This page covers redesign of an antibody Fv against the LysM peptidoglycan-binding domain-containing protein from Chloroflexota. LysM domains are small modules that commonly bind cell-wall sugars. Every structure and every outcome here came out of computation; none was measured at the bench.

Target sequence: MSKEAFDRQDHKTSKPKAGATVFKGSHTVKTGETLSQIAQEHYGSPDREKWMAIFEANKEVIGDNPSALKVGQVIRIPKL

Starting design, heavy chain then light chain: VH: EVQLVESGGGLVKPGGSLRLSCAASGFTFSKYGMSWVRQTPEKRLEWVATISSSGSVTYFPDSVQGRFTISRDNAKNSLYLQMNSLRAEDTAVYYCARDVYTDGRGGDGSWGQGTTVTVSS VL: DIVMTQTPLSLSVTPGQPASISCKSSQSLLFDGIDNYLNWYLQKPGQSPQLLIYLASKRASGVPDRFSGSGSGTDFTLKISRVEAEDVGVYYCLQSLVYPQTFGGGTKVEIK

Predicted structure:
């Protein structure tokens, strides 16, 4: 039990390093916008890879549903 | 004509390490996100890791977070999985898979033939 | 995590007859009212999985038109209009809307 809890704690604090997240700007969500449209604007592509990167970098603001953007949310655009 | 060939599997003791490789050909490797998916002896499929087309972003499930590292070398058309602190539950056939949704067209869901990893005392 | 439930666990089909496989997700897979991030794969005996259907209903390159996918939200169906001997194997669904991506438990299809 304590070894398993210790392993989970170590796991959470030692994420694999792919490189520190670098942001190239921010975006205030407009009426009717979707993550794919925001990805199109900032990356020139609406593909899942692009909107997923925005979603995962901003989960604290957006929550768990990639379709639940709210007008006025300020999200940061990761550099890909 | 897409080809993905995994290698590097083998028998390893718990706590050990292995590095898997996937050689890609027949497509522009740098345009596509790549994933590792494993199939357990019970035939369950489990997603293991994903790396973006440029290599700048990676994703893992909690079960391997902190133990596995995914990387790619776009100049060599190669994908890698570094597996550390291996456990018996990591025993599986490991497949390299190209992202279905990259470039907006989808529809080519090629997987490699797999490489077997056995973690046993 | 999104749990994916496939039914039936297995089915035995007379050649030339239709087959239908269900996949249900614990949460909606619909993105922005348009795309359902649900894929279907077939693993033939001794082979790796191959993509049949993506975005719930789109056939992958080279997949025969006897395979069709339908459904939206949480309920999805793969249909084979006329099962052939080469269609035997295990069918899996996958949700790719959110991480962790998760697979269904599989449906074995065999010829009787």
């Amino acid at each position: 039990m304590s070894k398993e809890a210790f392993d989970r704690q170590d796991h959470k604090t030692s994420k694999p390093k792919a490189g520190a997240t670098v942001f190239k700007g921010s975006h205030t969500v407009k009426t009717g916008e979707t993550l794919s449209q925001i990805a199109q604007e900032h990356y020139g592509s609406p593909d899942r890879e692009k909107w997923m990167a925005i979603f995962e970098a901003n989960k604290e603001v957006i929550g768990d549903n990639p379709s639940a953007l709210k007008v006025g949310q300020v999200i940061r655009i990761p550099k890909l | 004509e897409v080809q993905l060939v995994e290698s590097g599997g083998g028998l390893v003791k718990p706590g050990g390490s292995l590095r898997l490789s996937c050689a890609a050909s027949g497509f522009t490797f740098s345009k596509y996100g790549m994933s590792w998916v494993r199939q357990t002896p019970e035939k369950r499929l489990e997603w293991v890791a994903t790396i973006s087309s440029s290599g700048s972003v990676t994703y893992f499930p909690d079960s391997v977070q902190g133990r596995f590292t995914i990387s790619r070398d776009n100049a060599k058309n190669s994908l890698y999985l570094q597996m550390n602190s291996l456990r018996a539950e990591d025993t599986a056939v490991y497949y390299c898979a190209r992202d279905v949704y990259t470039d907006g067209r989808g529809g080519d869901g090629s997987w490699g033939q797999g490489t077997t990893v056995t973690v046993s005392s | 995590d999104i749990v994916m439930t496939q039914t039936p666990l297995s089915l035995s089909v007379t050649p030339g007859q239709p087959a239908s496989i269900s996949c249900k997700s614990s949460q909606s897979l619909l993105f922005d009212g348009i795309d359902n991030y649900l894929n279907w794969y077939l693993q033939k005996p001794g082979q790796s999985p191959q993509l049949l259907i993506y975005l719930a209903s789109k056939r992958a390159s080279g997949v025969p038109d006897r395979f069709s996918g339908s459904g939206s939200g949480t309920d999805f169906t793969l249909k084979i209009s006329r099962v052939e001997a080469e269609d035997v194997g295990v069918y899996y669904c996958l949700q790719s809307l959110v991480y962790p991506q998760t697979f269904g438990g599989g449906t074995k299809v065999e010829i009787k």

Residues were numbered sequentially along each chain, not by an antibody scheme.

The starting design sat across the target's R48 to E56 helix and the loops beside it. Heavy-chain G33, S52 and S53 met target E49, Y101 lay on R48, and the backbones of D103 and G104 hydrogen-bonded to D47. On the heavy chain's outer side, S56 touched L80 and Y59 touched E56. Light-chain F31 and Y37 covered W51, with F31 also reaching S36 and P66. D32 bonded to T34 and S67, the S96 backbone held R48, L97 and V98 rested on P66, and Y99 covered M52 and E56. This design was the first incumbent.

### Trial 1: heavy-chain Y101K + T102A

Both substitutions fell in CDR-H3. Y101 had lain against target R48, while T102 only grazed D47 and E49.

The mutant ranked about level with the incumbent, which stayed in place. Neither K101 nor A102 kept a steady contact, but the pose shifted: Y59 gained P16, and D103 packed against D47 and bonded to the R48 backbone. S52 and S56 lost their contacts. These new contacts may have offset the lost ones.

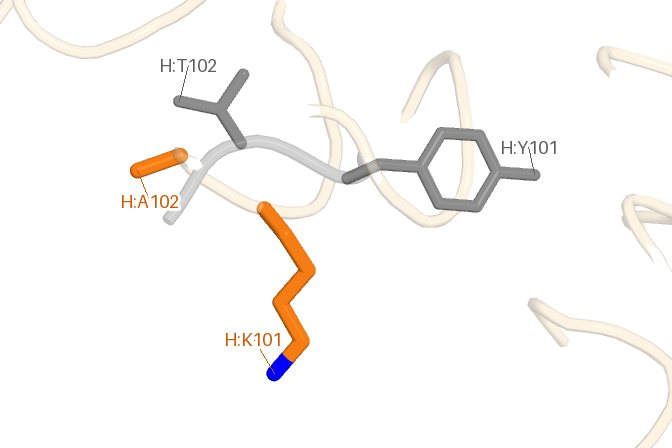
Close-up of heavy-chain Y101K + T102A, with the old binder laid onto the new pose, old side chains gray and new ones orange; no target residue (blue elsewhere) is close enough to be drawn. Each close-up shows one of several predicted models, with close polar atoms joined by dashes; some don't hold up in repeat predictions, and the text doesn't count them.

### Trial 2: heavy-chain G104E + light-chain F31R + L97F

G104 had bonded to D47 through its backbone. Light-chain F31 had covered S36, W51 and P66, and L97 had rested on P66.

The modelled interface deteriorated badly, and the incumbent stayed. The model reached no reliable placement, so no new contacts could be read. One plausible cause was F31R, which put a charged side chain where an aromatic ring had met W51 and P66.

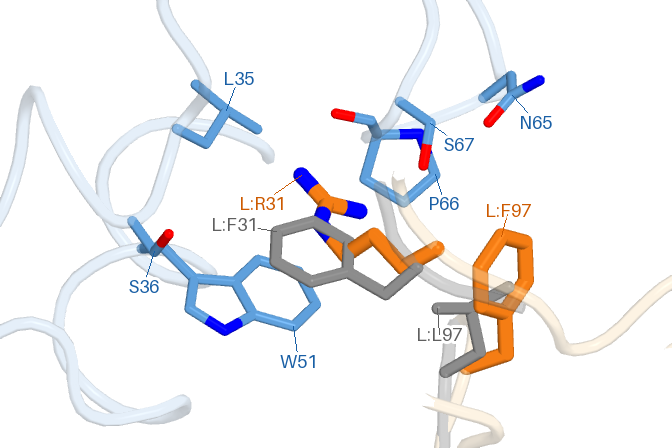
Close-up of light-chain F31R + L97F laid onto the earlier design's pose, near target W51, P66 and S67.

### Trial 3: heavy-chain T102S + D103S + light-chain L97F

T102 brushed D47 and E49, the D103 backbone bonded to D47, and L97 sat on P66.

By the model, this mutant was neither more nor less likely to bind, and the incumbent was kept. S102 still brushed the same two residues, S103 merely grazed D47, and F97 still packed against P66. The substitutions were mild, which probably explains the small effect.

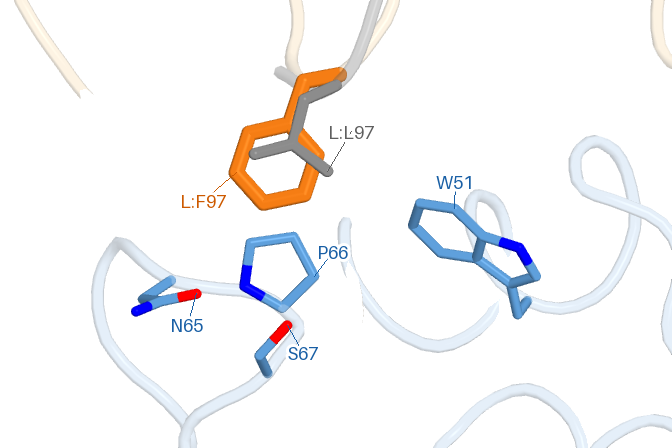
Close-up of light-chain L97F near target W51, N65, P66 and S67.

### Trial 4: heavy-chain S52D + Y101E + light-chain L97V

S52 had packed against E49, Y101 against R48, and L97 against P66.

This mutant was far less likely to bind, by the model, and was dropped. Its pose was too uncertain to give contacts. A larger, charged side chain at position 52 may have fitted poorly beside E49, though the three substitutions could not be separated.

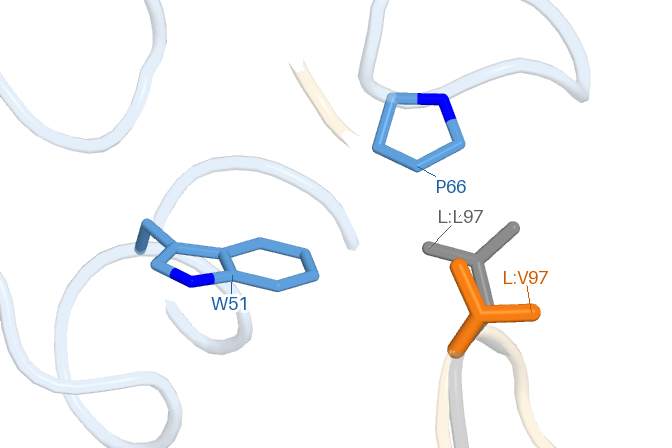
Close-up of light-chain L97V laid onto the earlier design's pose, near target W51 and P66.

### Trial 5: heavy-chain Y101A + light-chain F31H + D32N

Y101 had covered R48, and F31 had covered S36, W51 and P66. D32 had packed on T34 and hydrogen-bonded to T34 and S67.

Again the modelled interface deteriorated by a wide margin, leaving the incumbent unchanged. A101 touched nothing steadily. H31 kept W51 and P66 and bonded to S67 but lost S36; N32 kept S67 but lost its bond to T34. Histidine is smaller and more polar than phenylalanine, which may have weakened the contact around W51.

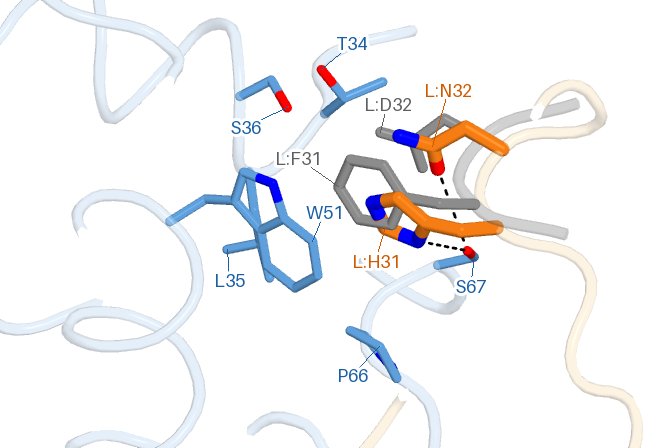
Close-up of light-chain F31H + D32N near target T34, S36, W51, P66 and S67.

### Trial 6: light-chain D32L + Y99K

D32 had bonded to T34 and S67, and Y99 had packed on M52 and E56.

The model judged this mutant much less likely to bind, so the incumbent held. No trustworthy pose emerged. Leucine cannot form side-chain hydrogen bonds, a likely handicap at position 32, but Y99K changed at the same time and may share the blame.

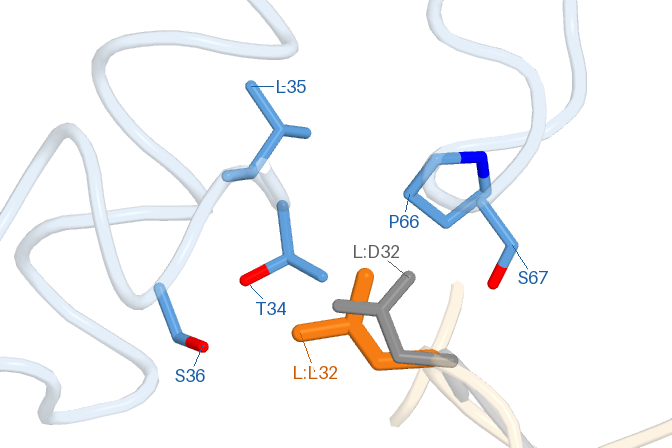
Close-up of light-chain D32L laid onto the earlier design's pose, near target T34, L35, S36, P66 and S67.

### Trial 7: heavy-chain D103S + light-chain S96Q

The D103 backbone had bonded to D47, and the S96 backbone to R48.

The modelled interface improved, and this mutant became the incumbent. S103 only grazed D47, Q96 kept the backbone bond to R48, T102 now packed on E49, and G33 lost its bond there. Removing an acid near D47 may have eased repulsion, yet D103S had made no clear difference in trial 3, so the gain remained unassigned.

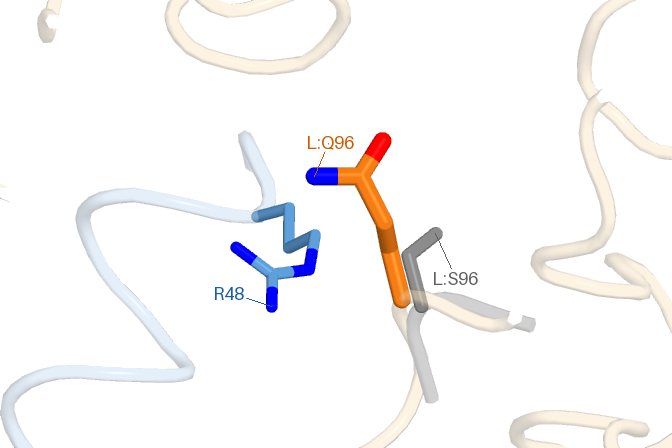
Close-up of light-chain S96Q near target R48.

### Trial 8: heavy-chain S53A + S54Q + Y59R

S53 hydrogen-bonded to E49 through both backbone and side chain. S54 skimmed L80, and Y59 packed on E56.

The mutant came out far less likely to bind, by the model, and was not carried forward. R59 gained a salt bridge with E56, but A53 only grazed E49, Q54 lost L80, and S52 lost its packing on E49. The missing hydrogen bonds at position 53 probably mattered more than the new charge pair.

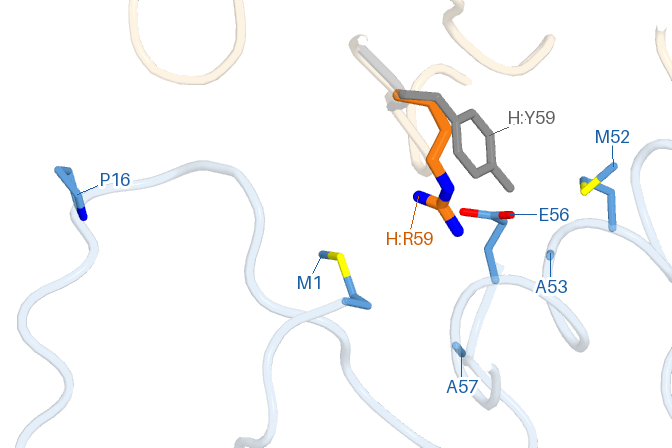
Close-up of heavy-chain Y59R near target P16, M52, A53 and E56.

### Trial 9: heavy-chain S53Q + S54D + light-chain Y99N

S53 held E49 by two kinds of hydrogen bond, S54 grazed L80, and Y99 covered M52 and E56.

The modelled interface deteriorated plainly, and the incumbent stayed. Q53 kept its backbone bond and packed on E49, while D54 still skimmed L80. N99 bonded to E56 but no longer covered M52; heavy-chain Y59 reached M52 instead, and S56 lost L80. Asparagine lacks tyrosine's large ring, a likely part of the loss.

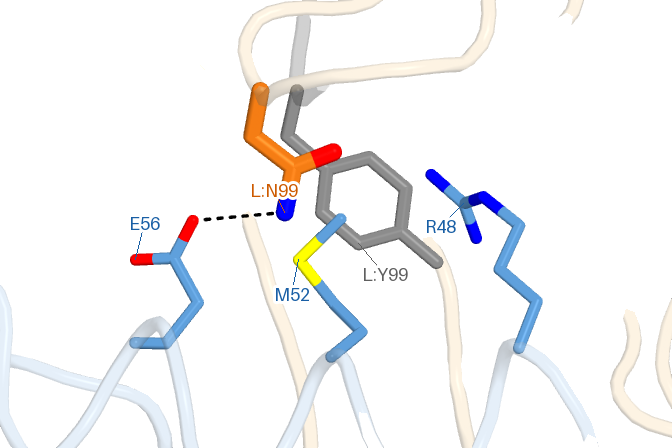
Close-up of light-chain Y99N near target R48, M52 and E56.

### Trial 10: heavy-chain V57K + light-chain D32H

V57 had skimmed L80. D32 had packed on T34, with its backbone bonded to S67.

No clear change followed, and the incumbent remained. H32 packed on T34, S67 and L69, its side chain bonded to the backbones of L35 and P66, and its own backbone still held S67. K57 only brushed T21, P78, K79 and L80. Placing lysine near K79 may have offset some of the histidine's extra contact.

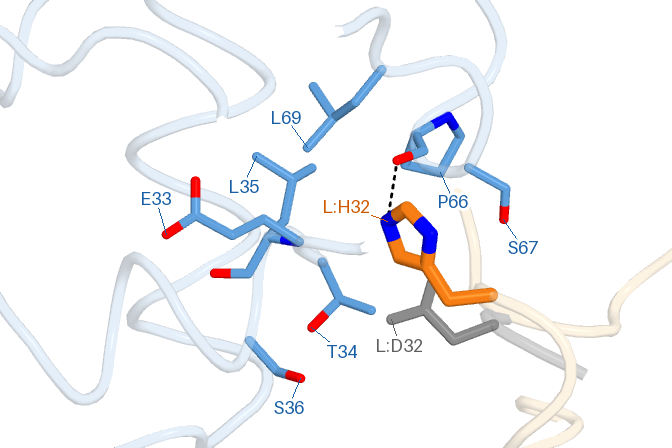
Close-up of light-chain D32H near target T34, L35, P66, S67 and L69.

### Trial 11: light-chain L97F + Q101E

L97 had rested on P66, and Q101 had barely met R48.

This mutant was more likely to bind, by the model, and became the new incumbent. F97 covered W51 as well as P66, E101 formed a salt bridge with R48, and the Y101 backbone bonded to that of E49. The opposite charges of E101 and R48 offer a natural explanation, although L97F was not tested apart from it.

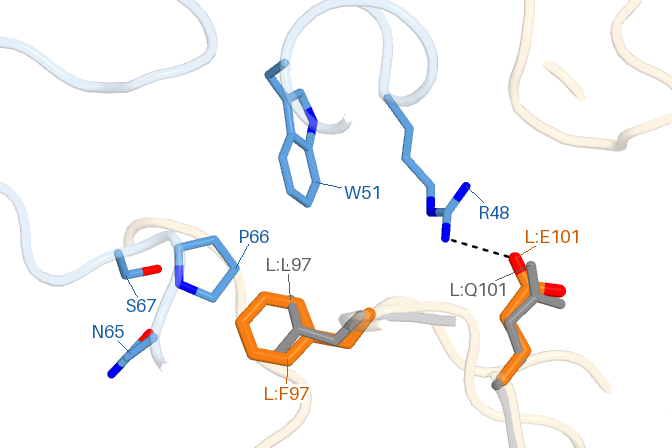
Close-up of light-chain L97F + Q101E near target R48, W51, N65, P66 and S67.

### Trial 12: heavy-chain T58V + Y59P

T58 had no steady contact with the target, and Y59 packed on E56.

The modelled interface held level, so the incumbent was retained. P59 still packed on E56 and V58 touched nothing steadily. The pose shifted, with S54 replacing S56 on L80 and light-chain D32 bonding to T34. This exchange of contacts may account for the even result.

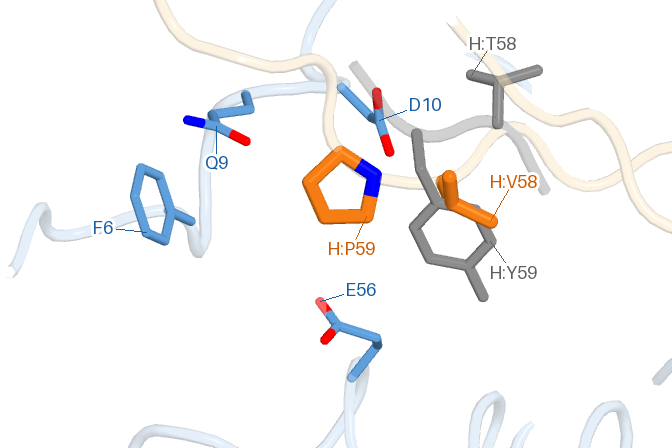
Close-up of heavy-chain Y59P + T58V near target F6, Q9, D10 and E56, with the old binder laid onto the new pose.

### Trial 13: heavy-chain S56D + Y59K + Y101P

S56 sat on L80 and Y59 on E56. Y101 packed on R48 and bonded to the E49 backbone through its own.

A large deterioration followed in the modelled interface, and the incumbent was kept. K59 formed a salt bridge with E56, but D56 only grazed L80 and P101 only grazed D47. S52 and T102 lost E49, and G104 lost D47. Proline's rigidity may have disturbed the CDR-H3 loop.

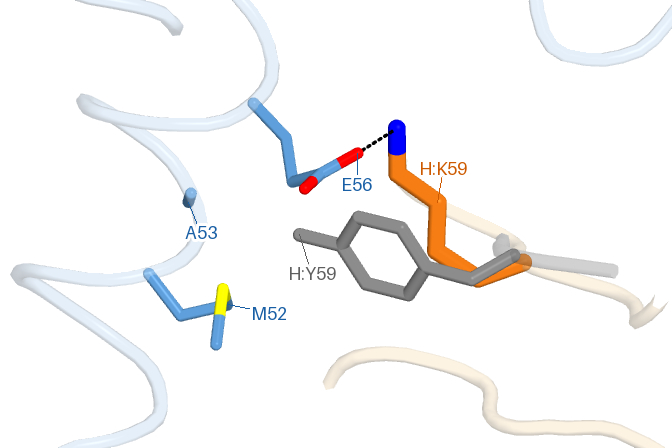
Close-up of heavy-chain Y59K near target M52, A53 and E56.

### Trial 14: heavy-chain S53G + S103K + light-chain L30Q

S53 bonded to E49 through side chain and backbone, S103 grazed D47, and L30 grazed S67.

By the model, the mutant was less likely to bind, and it was set aside. G53 kept only the backbone bond. The K103 backbone bonded to D47 and Q30 still grazed S67, but Y101 and T102 lost E49, and G104 lost D47. Losing the serine side chain's bond to E49 probably contributed.

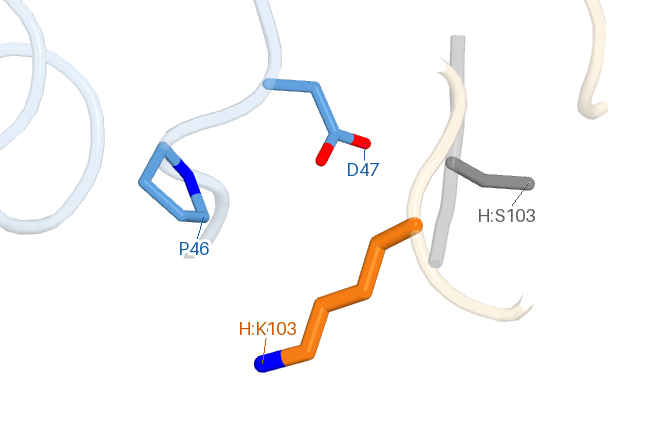
Close-up of heavy-chain S103K near target P46 and D47.

### Trial 15: heavy-chain Y101N + T102Y + light-chain D32H

Y101 packed on R48 with a backbone bond to E49, T102 packed on E49, and D32 bonded to S67 and packed on T34.

The modelled interface improved, and this mutant took over as incumbent. Y102 now covered R48 and bonded to D47 through its backbone, while N101 only grazed D47. S103 packed on P46 and D47 and gained a backbone bond to D47. H32 packed on T34, S67 and L69, and its side chain bonded to the backbones of L35 and P66. G104 lost D47, and F97 lost W51. The added hydrogen bonds and packing probably helped, but no single substitution could be credited.

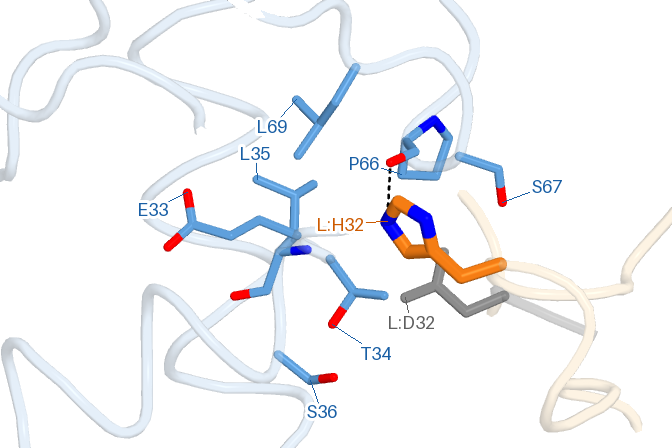
Close-up of light-chain D32H near target T34, L35, P66, S67 and L69.

### Trial 16: heavy-chain S52K + light-chain F97L

S52 packed on E49, and F97 on P66.

The mutant was far less likely to bind, by the model, and the incumbent stayed. No dependable pose was found. Leucine had already served at position 97 in earlier designs, so suspicion fell on S52K: despite its opposite charge to E49, lysine may have been too large there.

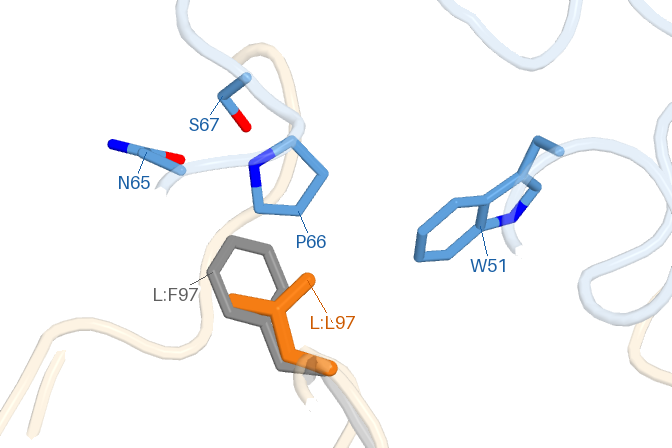
Close-up of light-chain F97L laid onto the earlier design's pose, near target W51, N65, P66 and S67.

### Trial 17: heavy-chain T58F + light-chain Y99L + E101M

T58 had no steady contact, Y99 packed on M52 and E56, and E101 formed a salt bridge with R48.

The modelled interface deteriorated heavily, and the mutant was rejected. L99 still covered M52 and E56, but M101 only grazed R48, F58 found no steady contact, and the pose shifted, costing S56 its hold on L80. Losing the charge pair with R48 was a likely factor.

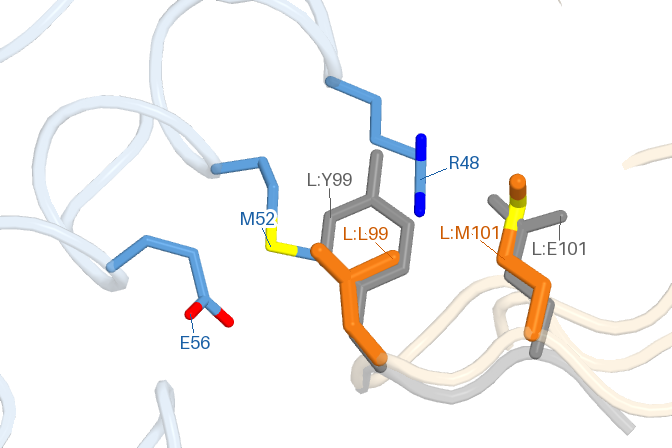
Close-up of light-chain Y99L + E101M near target R48, M52 and E56.

### The best design

The best design overall was the trial 15 mutant, predicted to be far better than the start. It carried heavy-chain Y101N + T102Y + D103S and light-chain D32H + S96Q + L97F + Q101E.

Final design, heavy chain then light chain: VH: EVQLVESGGGLVKPGGSLRLSCAASGFTFSKYGMSWVRQTPEKRLEWVATISSSGSVTYFPDSVQGRFTISRDNAKNSLYLQMNSLRAEDTAVYYCARDVNYSGRGGDGSWGQGTTVTVSS VL: DIVMTQTPLSLSVTPGQPASISCKSSQSLLFHGIDNYLNWYLQKPGQSPQLLIYLASKRASGVPDRFSGSGSGTDFTLKISRVEAEDVGVYYCLQQFVYPETFGGGTKVEIK

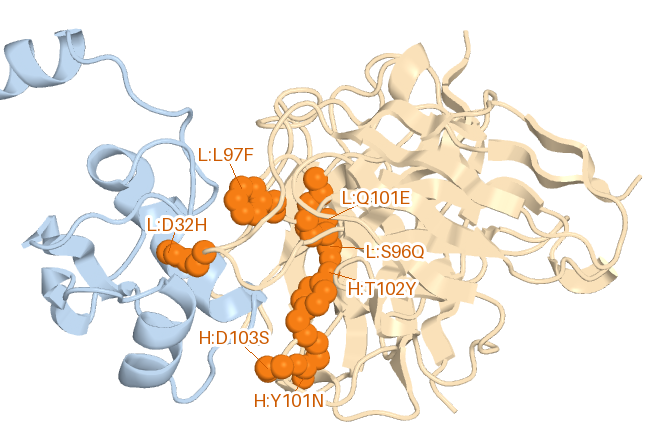
The whole final complex, with the target pale blue, the binder pale orange, and the side chains that differ from the start shown as orange spheres.

### What this target wants from a binder

The predictions favored small residues facing E49. Heavy-chain S53 was best left as serine, since alanine, glycine and glutamine all appeared in losing mutants, and both charged residues tried at S52 accompanied large losses.

For R48, they favored an acid at light-chain 101 and a tyrosine at heavy-chain 102, the latter seen only in combination. Near D47, serine at heavy-chain 103 did well, while an acid at G104 belonged to a failed mutant. A salt bridge to E56 from position 59 never rescued a design.

On the light chain, they favored keeping phenylalanine at 31 against W51 and P66, and tyrosine at 99 against M52 and E56. Position 32 suited histidine, which reached T34, L35, P66, S67 and L69; leucine and asparagine there sat in mutants that fared much worse. Position 97 accepted leucine or phenylalanine on P66. Most substitutions were tested in groups, so these remain leanings of the model, not settled rules.